Designing a minibinder against a DUF2470 domain-containing protein

The target is a DUF2470 domain-containing protein from Actinomycetes, and the sequence used may be just one domain of it.

Target sequence: MTVFEDAVVTAVLRHMNDDHATDNLVIVRAFAEPDATAAVMTGFDSVAGKWTATVDGADRPVRVPWPNELTDRASIRREVVALYKAGAERLGIELDDH

The site is a helical surface. One stretch supplies Val8, Ala11, Val12, Arg14, His15, Met16, Asp18 and Asp19, and another supplies Arg73, Ala74, Ile76, Arg77, Arg78 and Val80.

The 85-residue starting binder: MSDEEVFERAEEVVRRVAQRVRELEEAGRGDPEELRRLEEMLEALDDLIVMLWVARSPEDKRELRRAIRRLMARIRRLLERVEAQ

Backbone model:
């Protein structure tokens, strides 16, 4: 099981929460809380990403497995993007351009 | 070149070159010091990929894209040298 440095984790969480808040919500709605109105990424490990979902004004912890286990730093981005794309497809949402 | 194109190219380089280094090591080919240097460069490239992804400023992104391209070129050149042995 790969363990990532706290600095890497902090940077990824800031990136996802500051610049990709909508992606967080797509993932959480698709795989955990369909009625979520907000989602904040709170952590991850090699097996899963972790979010807090807001549902009817209440916060709920959410854990969503990555499609593939993380093996290095580059796989973090790869699996986050893959999870978002799978979530968007499940919800019927048009994917963002990059 | 877009960030997505940079990610795709850099990730491919990491995967392909890592596989080739393993093959050379298994065959007992190539200067061990140069193979170790290639492995270090691949780890550095892996770090740069994450740094580009999480970078916030356009200036940092431009610098990181340039650094990635330069490192990929260095990796290619060293691998060619190792393969010629």
């Amino acid at each position: 099981m790969t363990v990532f440095e706290d600095a890497v984790v902090t940077a990824v969480l800031r990136h996802m929460n500051d610049d990709h808040a909508t992606d967080n919500l797509v993932i959480v709605r698709a795989f955990a809380e369909p009625d979520a109105t907000a989602a904040v990424m709170t952590g991850f490990d090699s097996v899963a990403g972790k979010w807090t979902a807001t549902v009817d004004g209440a916060d709920r912890p959410v854990r969503v497995p990555w499609p593939n286990e993380l093996t290095d730093r580059a796989s973090i981005r790869r699996e986050v993007v893959a999870l978002y794309k799978a979530g968007a497809e499940r919800l019927g949402i048009e994917l963002d351009d990059h | 070149m877009s960030d997505e194109e940079v990610f795709e190219r850099a990730e491919e380089v990491v995967r392909r070159v890592a596989q080739r280094v393993r093959e050379l090591e298994e065959a007992g080919r190539g200067d061990p010091e140069e193979l170790r240097r290639l492995e270090e460069m691949l780890e550095a490239l892996d770090d740069l990929i994450v740094m580009l992804w999480v970078a916030r400023s356009p200036e940092d992104k431009r610098e990181l894209r340039r650094a990635i391209r330069r490192l990929m070129a260095r990796i290619r050149r060293l691998l060619e040298r190792v393969e010629a042995q």

Structures and outcomes here are all model predictions, and experiments might show otherwise. The starting binder cannot be placed on the target with confidence. Each round applies one or more swaps to the best design so far, called the baseline. Swaps always name binder residues.

Round 1. With p.Val54Leu, the predicted interaction gains strength over the starting design. The binder now has a credible pose, in which Leu54, on its second helix, rests against target Ala11, Val12 and His15. Leucine reaches one carbon farther than valine, probably enough to engage this largely nonpolar patch. The swap enters the baseline.

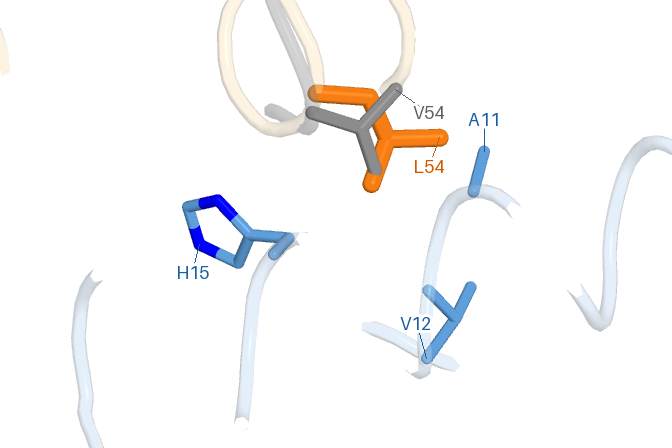
The p.Val54Leu swap beside target Ala11, Val12 and His15, with the old side chain gray, the new one orange and target residues blue, as in all the close-ups. These views use one predicted model apiece and draw its polar contacts as dashes; the text follows the consensus of the predictions, so the two can differ.

Round 2. For p.Glu11Trp + p.Ile49Asp, computed binding deteriorates sharply, and no reliable pose remains. In the baseline, Glu11 on the first helix forms a salt bridge with target Arg77, which Ile49 on the second helix only grazes. Tryptophan cannot pair charges and aspartate suits a helix poorly, so either swap could be responsible.

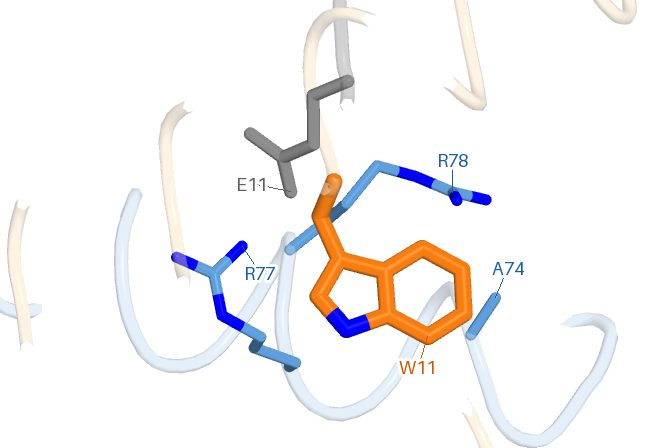
The p.Glu11Trp swap, laid onto the earlier pose, with target Ala74, Arg77 and Arg78.

Round 3. The mutant p.Met51Pro is classed as strongly affinity-reducing in the model, and its placement becomes uncertain. Met51 has no lasting target contact to lose. However, proline lacks the backbone NH that a helix needs for hydrogen bonding, so it may distort the second helix.

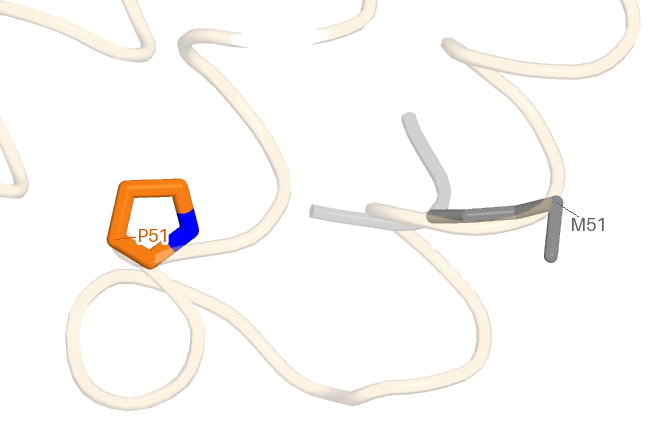
The p.Met51Pro swap, laid onto the earlier pose, with no target residue near enough to draw.

Round 4. Modified by p.Glu11Asp + p.Trp53Glu, the binder falls steeply in predicted affinity and has no dependable pose. Baseline Trp53, on the second helix, lies against target Val12, His15, Ile76, Arg77 and Val80, and hydrogen bonds with His15, including through the backbone. Glutamate is an unlikely substitute for that broad ring, though the shortened acid at position 11 could also contribute.

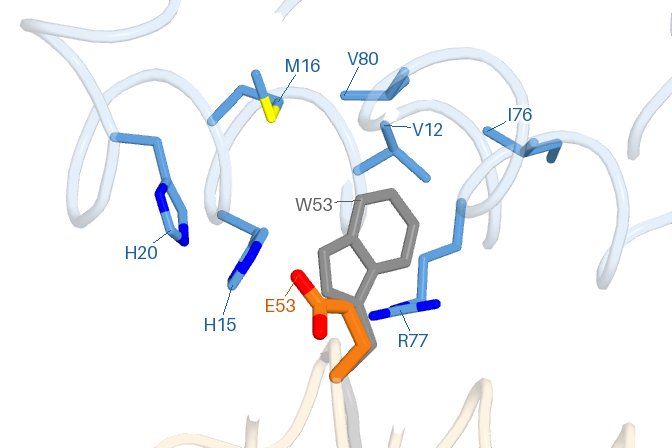
The p.Trp53Glu swap, laid onto the earlier pose, with target Val12, His15, Met16, His20, Ile76, Arg77 and Val80.

Round 5. The p.Phe7Arg variant's modelled interaction loses strength against the baseline. Phe7, on the first helix, leans on target Arg77, and aromatic rings make good partners for arginine. The swap puts a positive charge there instead, which presumably repels Arg77. Binder Trp53 also loses touch with target Val80.

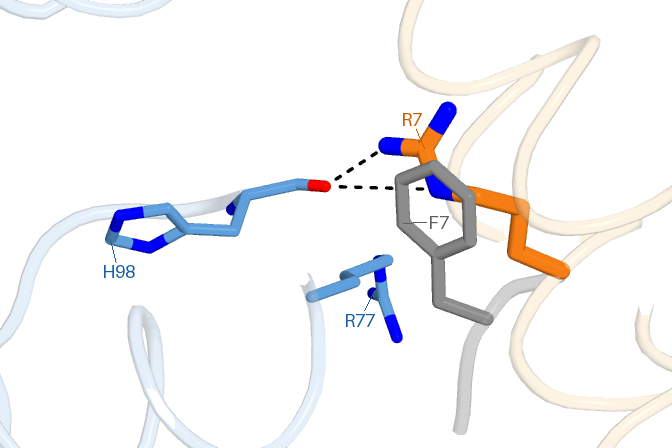
The p.Phe7Arg swap with target Arg77 and His98.

Round 6. With p.Leu54Glu, predicted binding deteriorates greatly. The leucine's packing on target Ala11, Val12 and His15 gives way to an unresolved pose. Burying a carboxylate against nonpolar groups costs it water without offering a good partner, a likely reason for the loss.

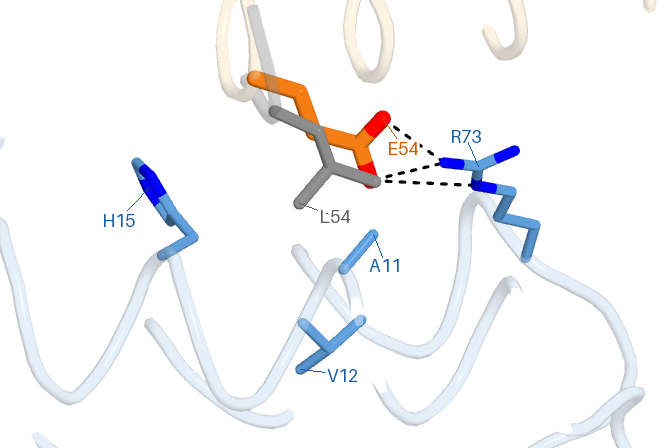
The p.Leu54Glu swap with target Ala11, Val12, His15 and Arg73.

Round 7. The model classes p.Asp46Glu as roughly affinity-neutral. This second-helix position keeps its contact with target Ala74, and the longer acid forms a salt bridge with Arg78 but also approaches the negative Asp72. Elsewhere, binder Glu4 meets target His98 and binder Arg56 pairs with target Asp19. Attraction and repulsion may cancel, and the baseline retains Asp46.

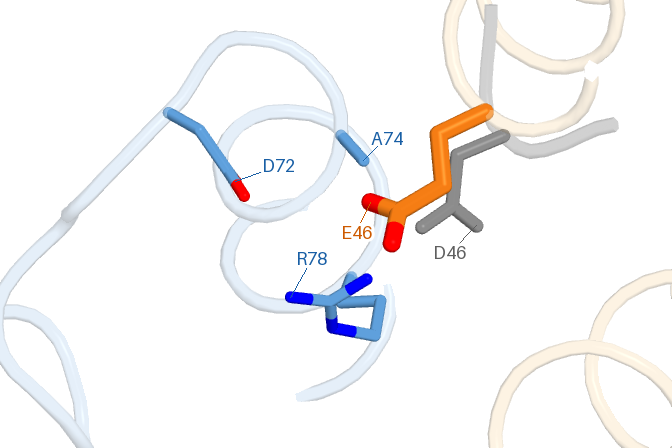
The p.Asp46Glu swap with target Asp72, Ala74 and Arg78.

Round 8. Under p.Glu11Gln + p.Trp53Tyr, expected affinity falls a long way, leaving no trustworthy pose. Glutamine removes the charge that paired with target Arg77. Tyrosine stays aromatic, but is smaller than the tryptophan that spanned target Val12, His15 and Val80. Their separate effects cannot be told apart.

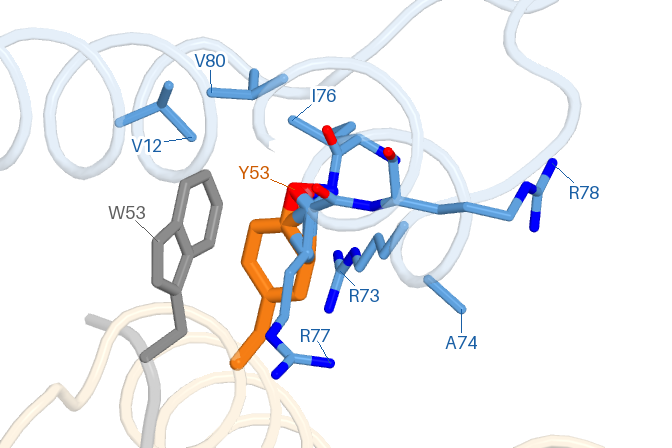
The p.Trp53Tyr swap with target Val12, Arg73, Ala74, Ile76, Arg77, Arg78 and Val80.

Round 9. The interaction predicted for p.Glu11Arg is far weaker than the baseline's, and the binder finds no settled position. This swap reverses the charge facing target Arg77, probably turning a salt bridge into repulsion. Made alone, it shows that position 11 matters in its own right.

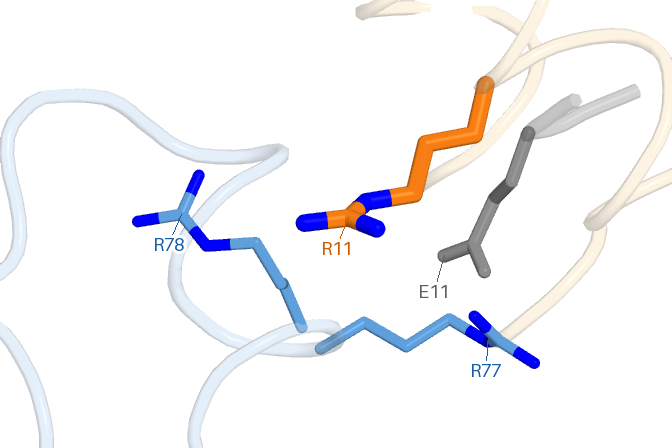
The p.Glu11Arg swap with target Arg77 and Arg78.

Round 10. With p.Val50Phe, computed binding improves greatly. Val50, on the second helix, touches target Arg73 and Ala74, and phenylalanine keeps those contacts while extending to Val12 and Ile76. Binder Ile49 also settles against target Arg77, and binder Trp53 reaches target Met16. The ring appears to fill a hydrophobic space between the target's helices. Phe50 joins Leu54 in the baseline.

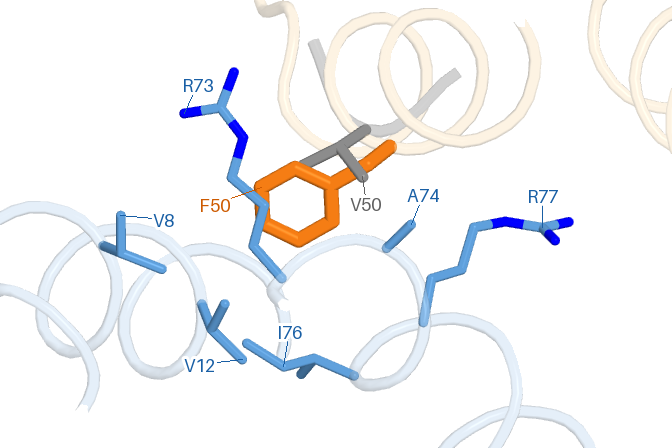
The p.Val50Phe swap with target Val8, Val12, Arg73, Ala74, Ile76 and Arg77.

Round 11. The mutant p.Phe50Ile is predicted to be strongly affinity-reducing. Of the ring's target partners, isoleucine keeps only Arg73. The new contacts of binder Ile49 and Trp53 vanish, and binder Asp46 loses a salt bridge it now has with target Arg78, ending up near Asp72. Hydrophobicity alone seems insufficient without the ring's reach.

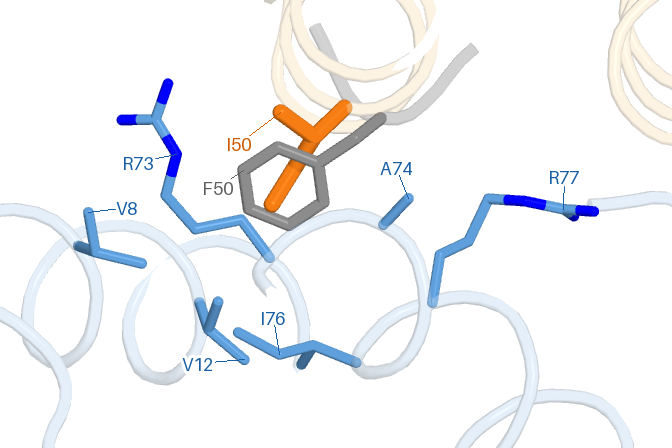
The p.Phe50Ile swap with target Val8, Val12, Arg73, Ala74, Ile76 and Arg77.

Round 12. When the binder takes p.Leu54Met, its modelled affinity falls. Methionine holds target Ala11 and His15 but misses Val12, and the pose shifts. Binder Glu4 gains a salt bridge with target Arg77, and binder Glu11 reaches Ala74 and Arg78, while binder Asp46 and Ile49 lose their hold on those same residues. Leucine's branched tip apparently fits better than a flexible chain.

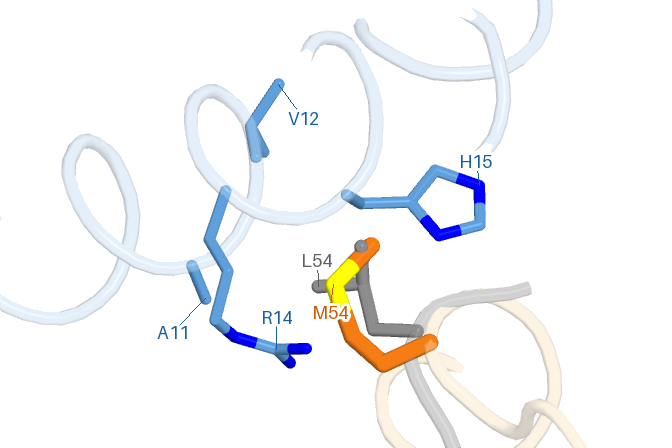
The p.Leu54Met swap with target Ala11, Val12, Arg14 and His15.

Round 13. The p.Met51Tyr variant loses much of the baseline's predicted strength, along with any clear pose. Met51 only brushes target Arg73, so the contacts do not explain this result. A bulky ring might crowd the interface edge or disturb the binder's fold.

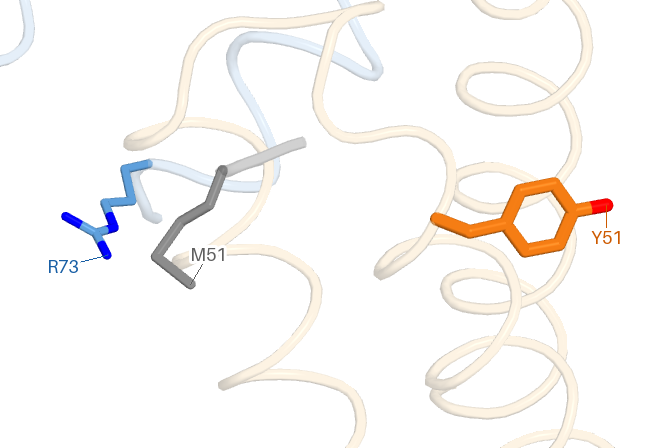
The p.Met51Tyr swap, laid onto the earlier pose, with target Arg73.

Round 14. For p.Phe50Leu, modelled binding deteriorates, though less severely than with isoleucine. Leucine likewise touches only target Arg73. Binder Glu4 gains a salt bridge with target Arg77, but binder Asp46 parts from Arg78 and binder Ile49 from Arg77. Valine, isoleucine and leucine all miss target Val12 and Ile76, suggesting that this space needs a larger side chain.

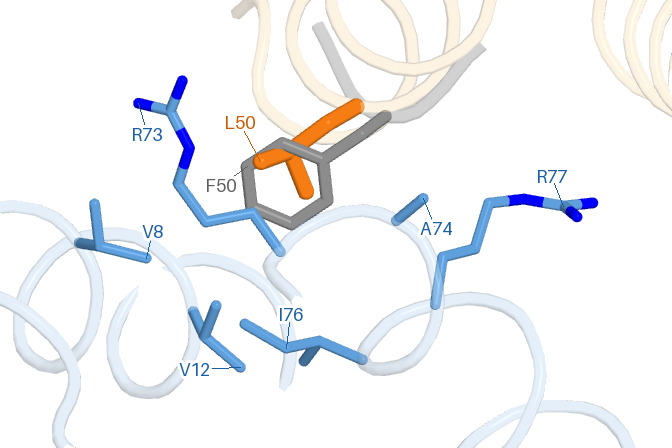
The p.Phe50Leu swap with target Val8, Val12, Arg73, Ala74, Ile76 and Arg77.

Round 15. The predicted classification of p.Glu4Tyr is about affinity-neutral. Glu4, early in the first helix, lies against Asp97 and His98 at the target's C-terminus, whereas tyrosine touches only Asp97. These peripheral contacts probably contribute little, and Glu4 stays.

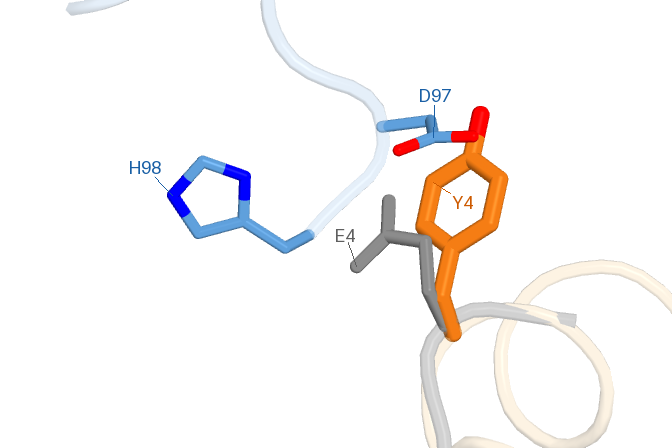
The p.Glu4Tyr swap with target Asp97 and His98.

Round 16. Through p.Glu11Val, the binder's expected affinity falls. A glancing contact replaces the salt bridge with target Arg77. Binder Asp46 loses target Arg78 and nears Asp72, binder Ile49 leaves Arg77, and binder Phe50 leaves Ala74. The acid at position 11 seems to help hold its neighbors in place.

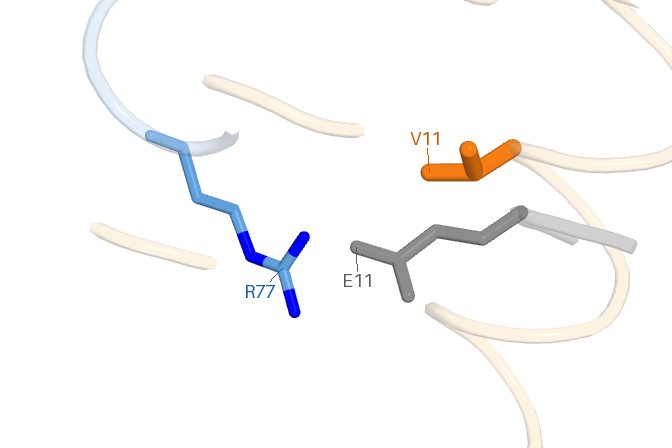
The p.Glu11Val swap with target Arg77.

Round 17. The p.Glu11Asp + p.Leu64Tyr variant gains predicted strength over the baseline. Asp11 forms salt bridges with target Arg77 and Arg78, where glutamate engaged only Arg77. Position 64, on the third helix, has no persistent target contact before or after. The added charge pairing is a plausible cause, but neither swap is tested alone, and Asp11 also appeared in round 4's loss beside Glu53. Both swaps enter the baseline.

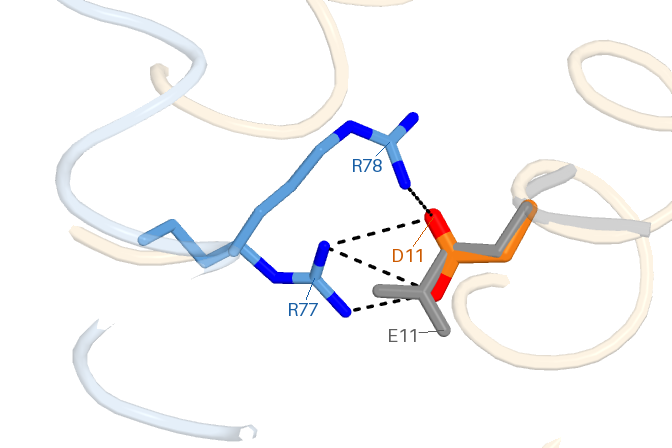
The p.Glu11Asp swap with target Arg77 and Arg78.

Round 18. With p.Met51Pro + p.Leu54Val, computed binding deteriorates sharply. Proline gives up methionine's faint touch on target Arg73, and valine keeps Ala11 but misses Val12 and His15. Binder Asp46 and Phe50 leave target Ala74, binder Ile49 leaves Arg77, and binder Arg15 comes near the like-charged Arg78. Rounds 1 and 3 suggest that both swaps could hurt.

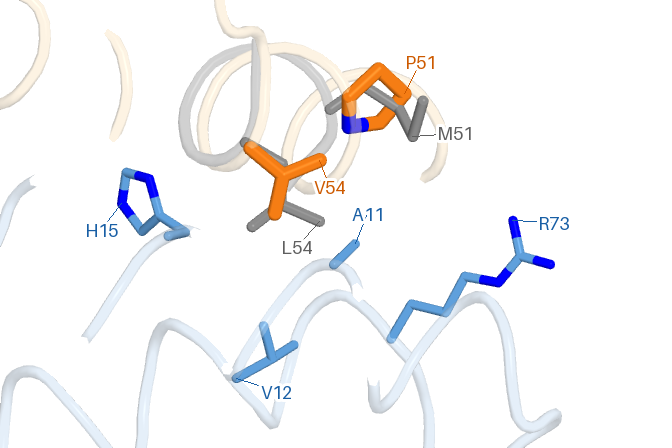
The p.Leu54Val and p.Met51Pro swaps with target Ala11, Val12, His15 and Arg73.

Round 19. The mutant p.Glu34Leu is classed as essentially affinity-neutral by the model. Position 34, on the second helix, makes no regular target contact with either side chain, which probably explains the indifference. The baseline keeps Glu34.

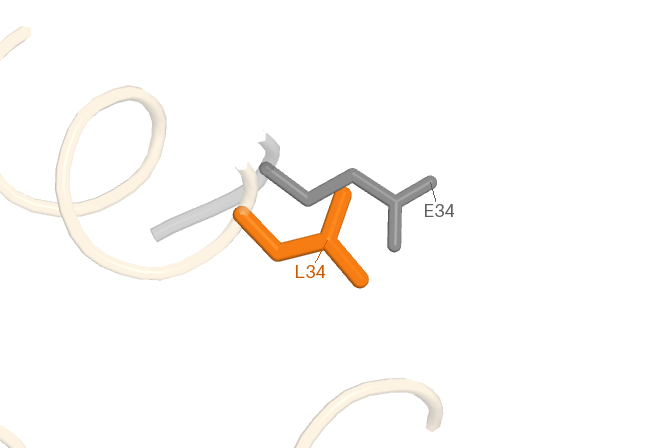
The p.Glu34Leu swap, with no target residue near enough to draw.

The best design overall is that of round 17, carrying p.Glu11Asp + p.Val50Phe + p.Val54Leu + p.Leu64Tyr. It is predicted to bind far better than the starting design, with a confidently modelled interface.

Final sequence: MSDEEVFERADEVVRRVAQRVRELEEAGRGDPEELRRLEEMLEALDDLIFMLWLARSPEDKREYRRAIRRLMARIRRLLERVEAQ

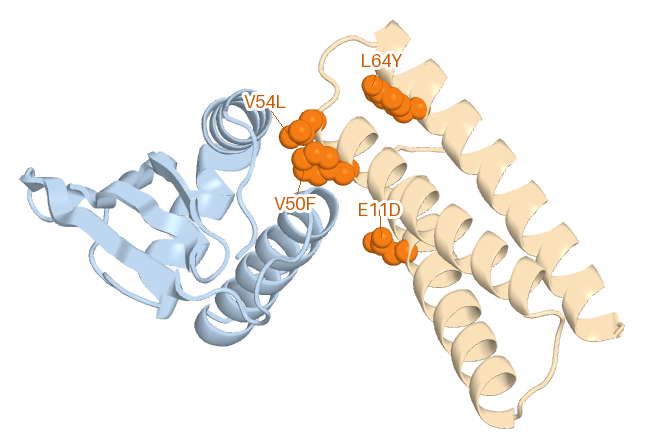
The whole final complex, with the target pale blue, the binder pale orange and side chains that differ from the start as orange spheres.

The predictions favor a hydrophobic core presented by the binder's second helix. Position 50 does best with a large aromatic, phenylalanine, reaching target Val12 and Ile76. Position 54 prefers leucine against target Ala11, Val12 and His15. Tryptophan at 53 covers target Val12, His15, Met16, Arg77 and Val80 and hydrogen bonds with His15, although it is only ever replaced alongside another swap.

Around that core, the predictions favor partners for the target's arginines: an acid at binder position 11 for Arg77 and Arg78, either acid at 46 near Arg78, and phenylalanine at 7 against Arg77. In the final model, binder Ile49 also rests on target Arg77 and binder Asp47 pairs with Arg73. The binder's loop residue Arg56 pairs with target Asp18 and Asp19, despite lying against the positive Arg14.

Binder positions 4 and 34 tolerate the swaps tried. The changes to avoid, going by these predictions, are positive charge at 7 or 11, loss of the acid at 11, smaller aliphatic side chains at 50, valine, methionine or glutamate at 54, and proline or tyrosine at 51.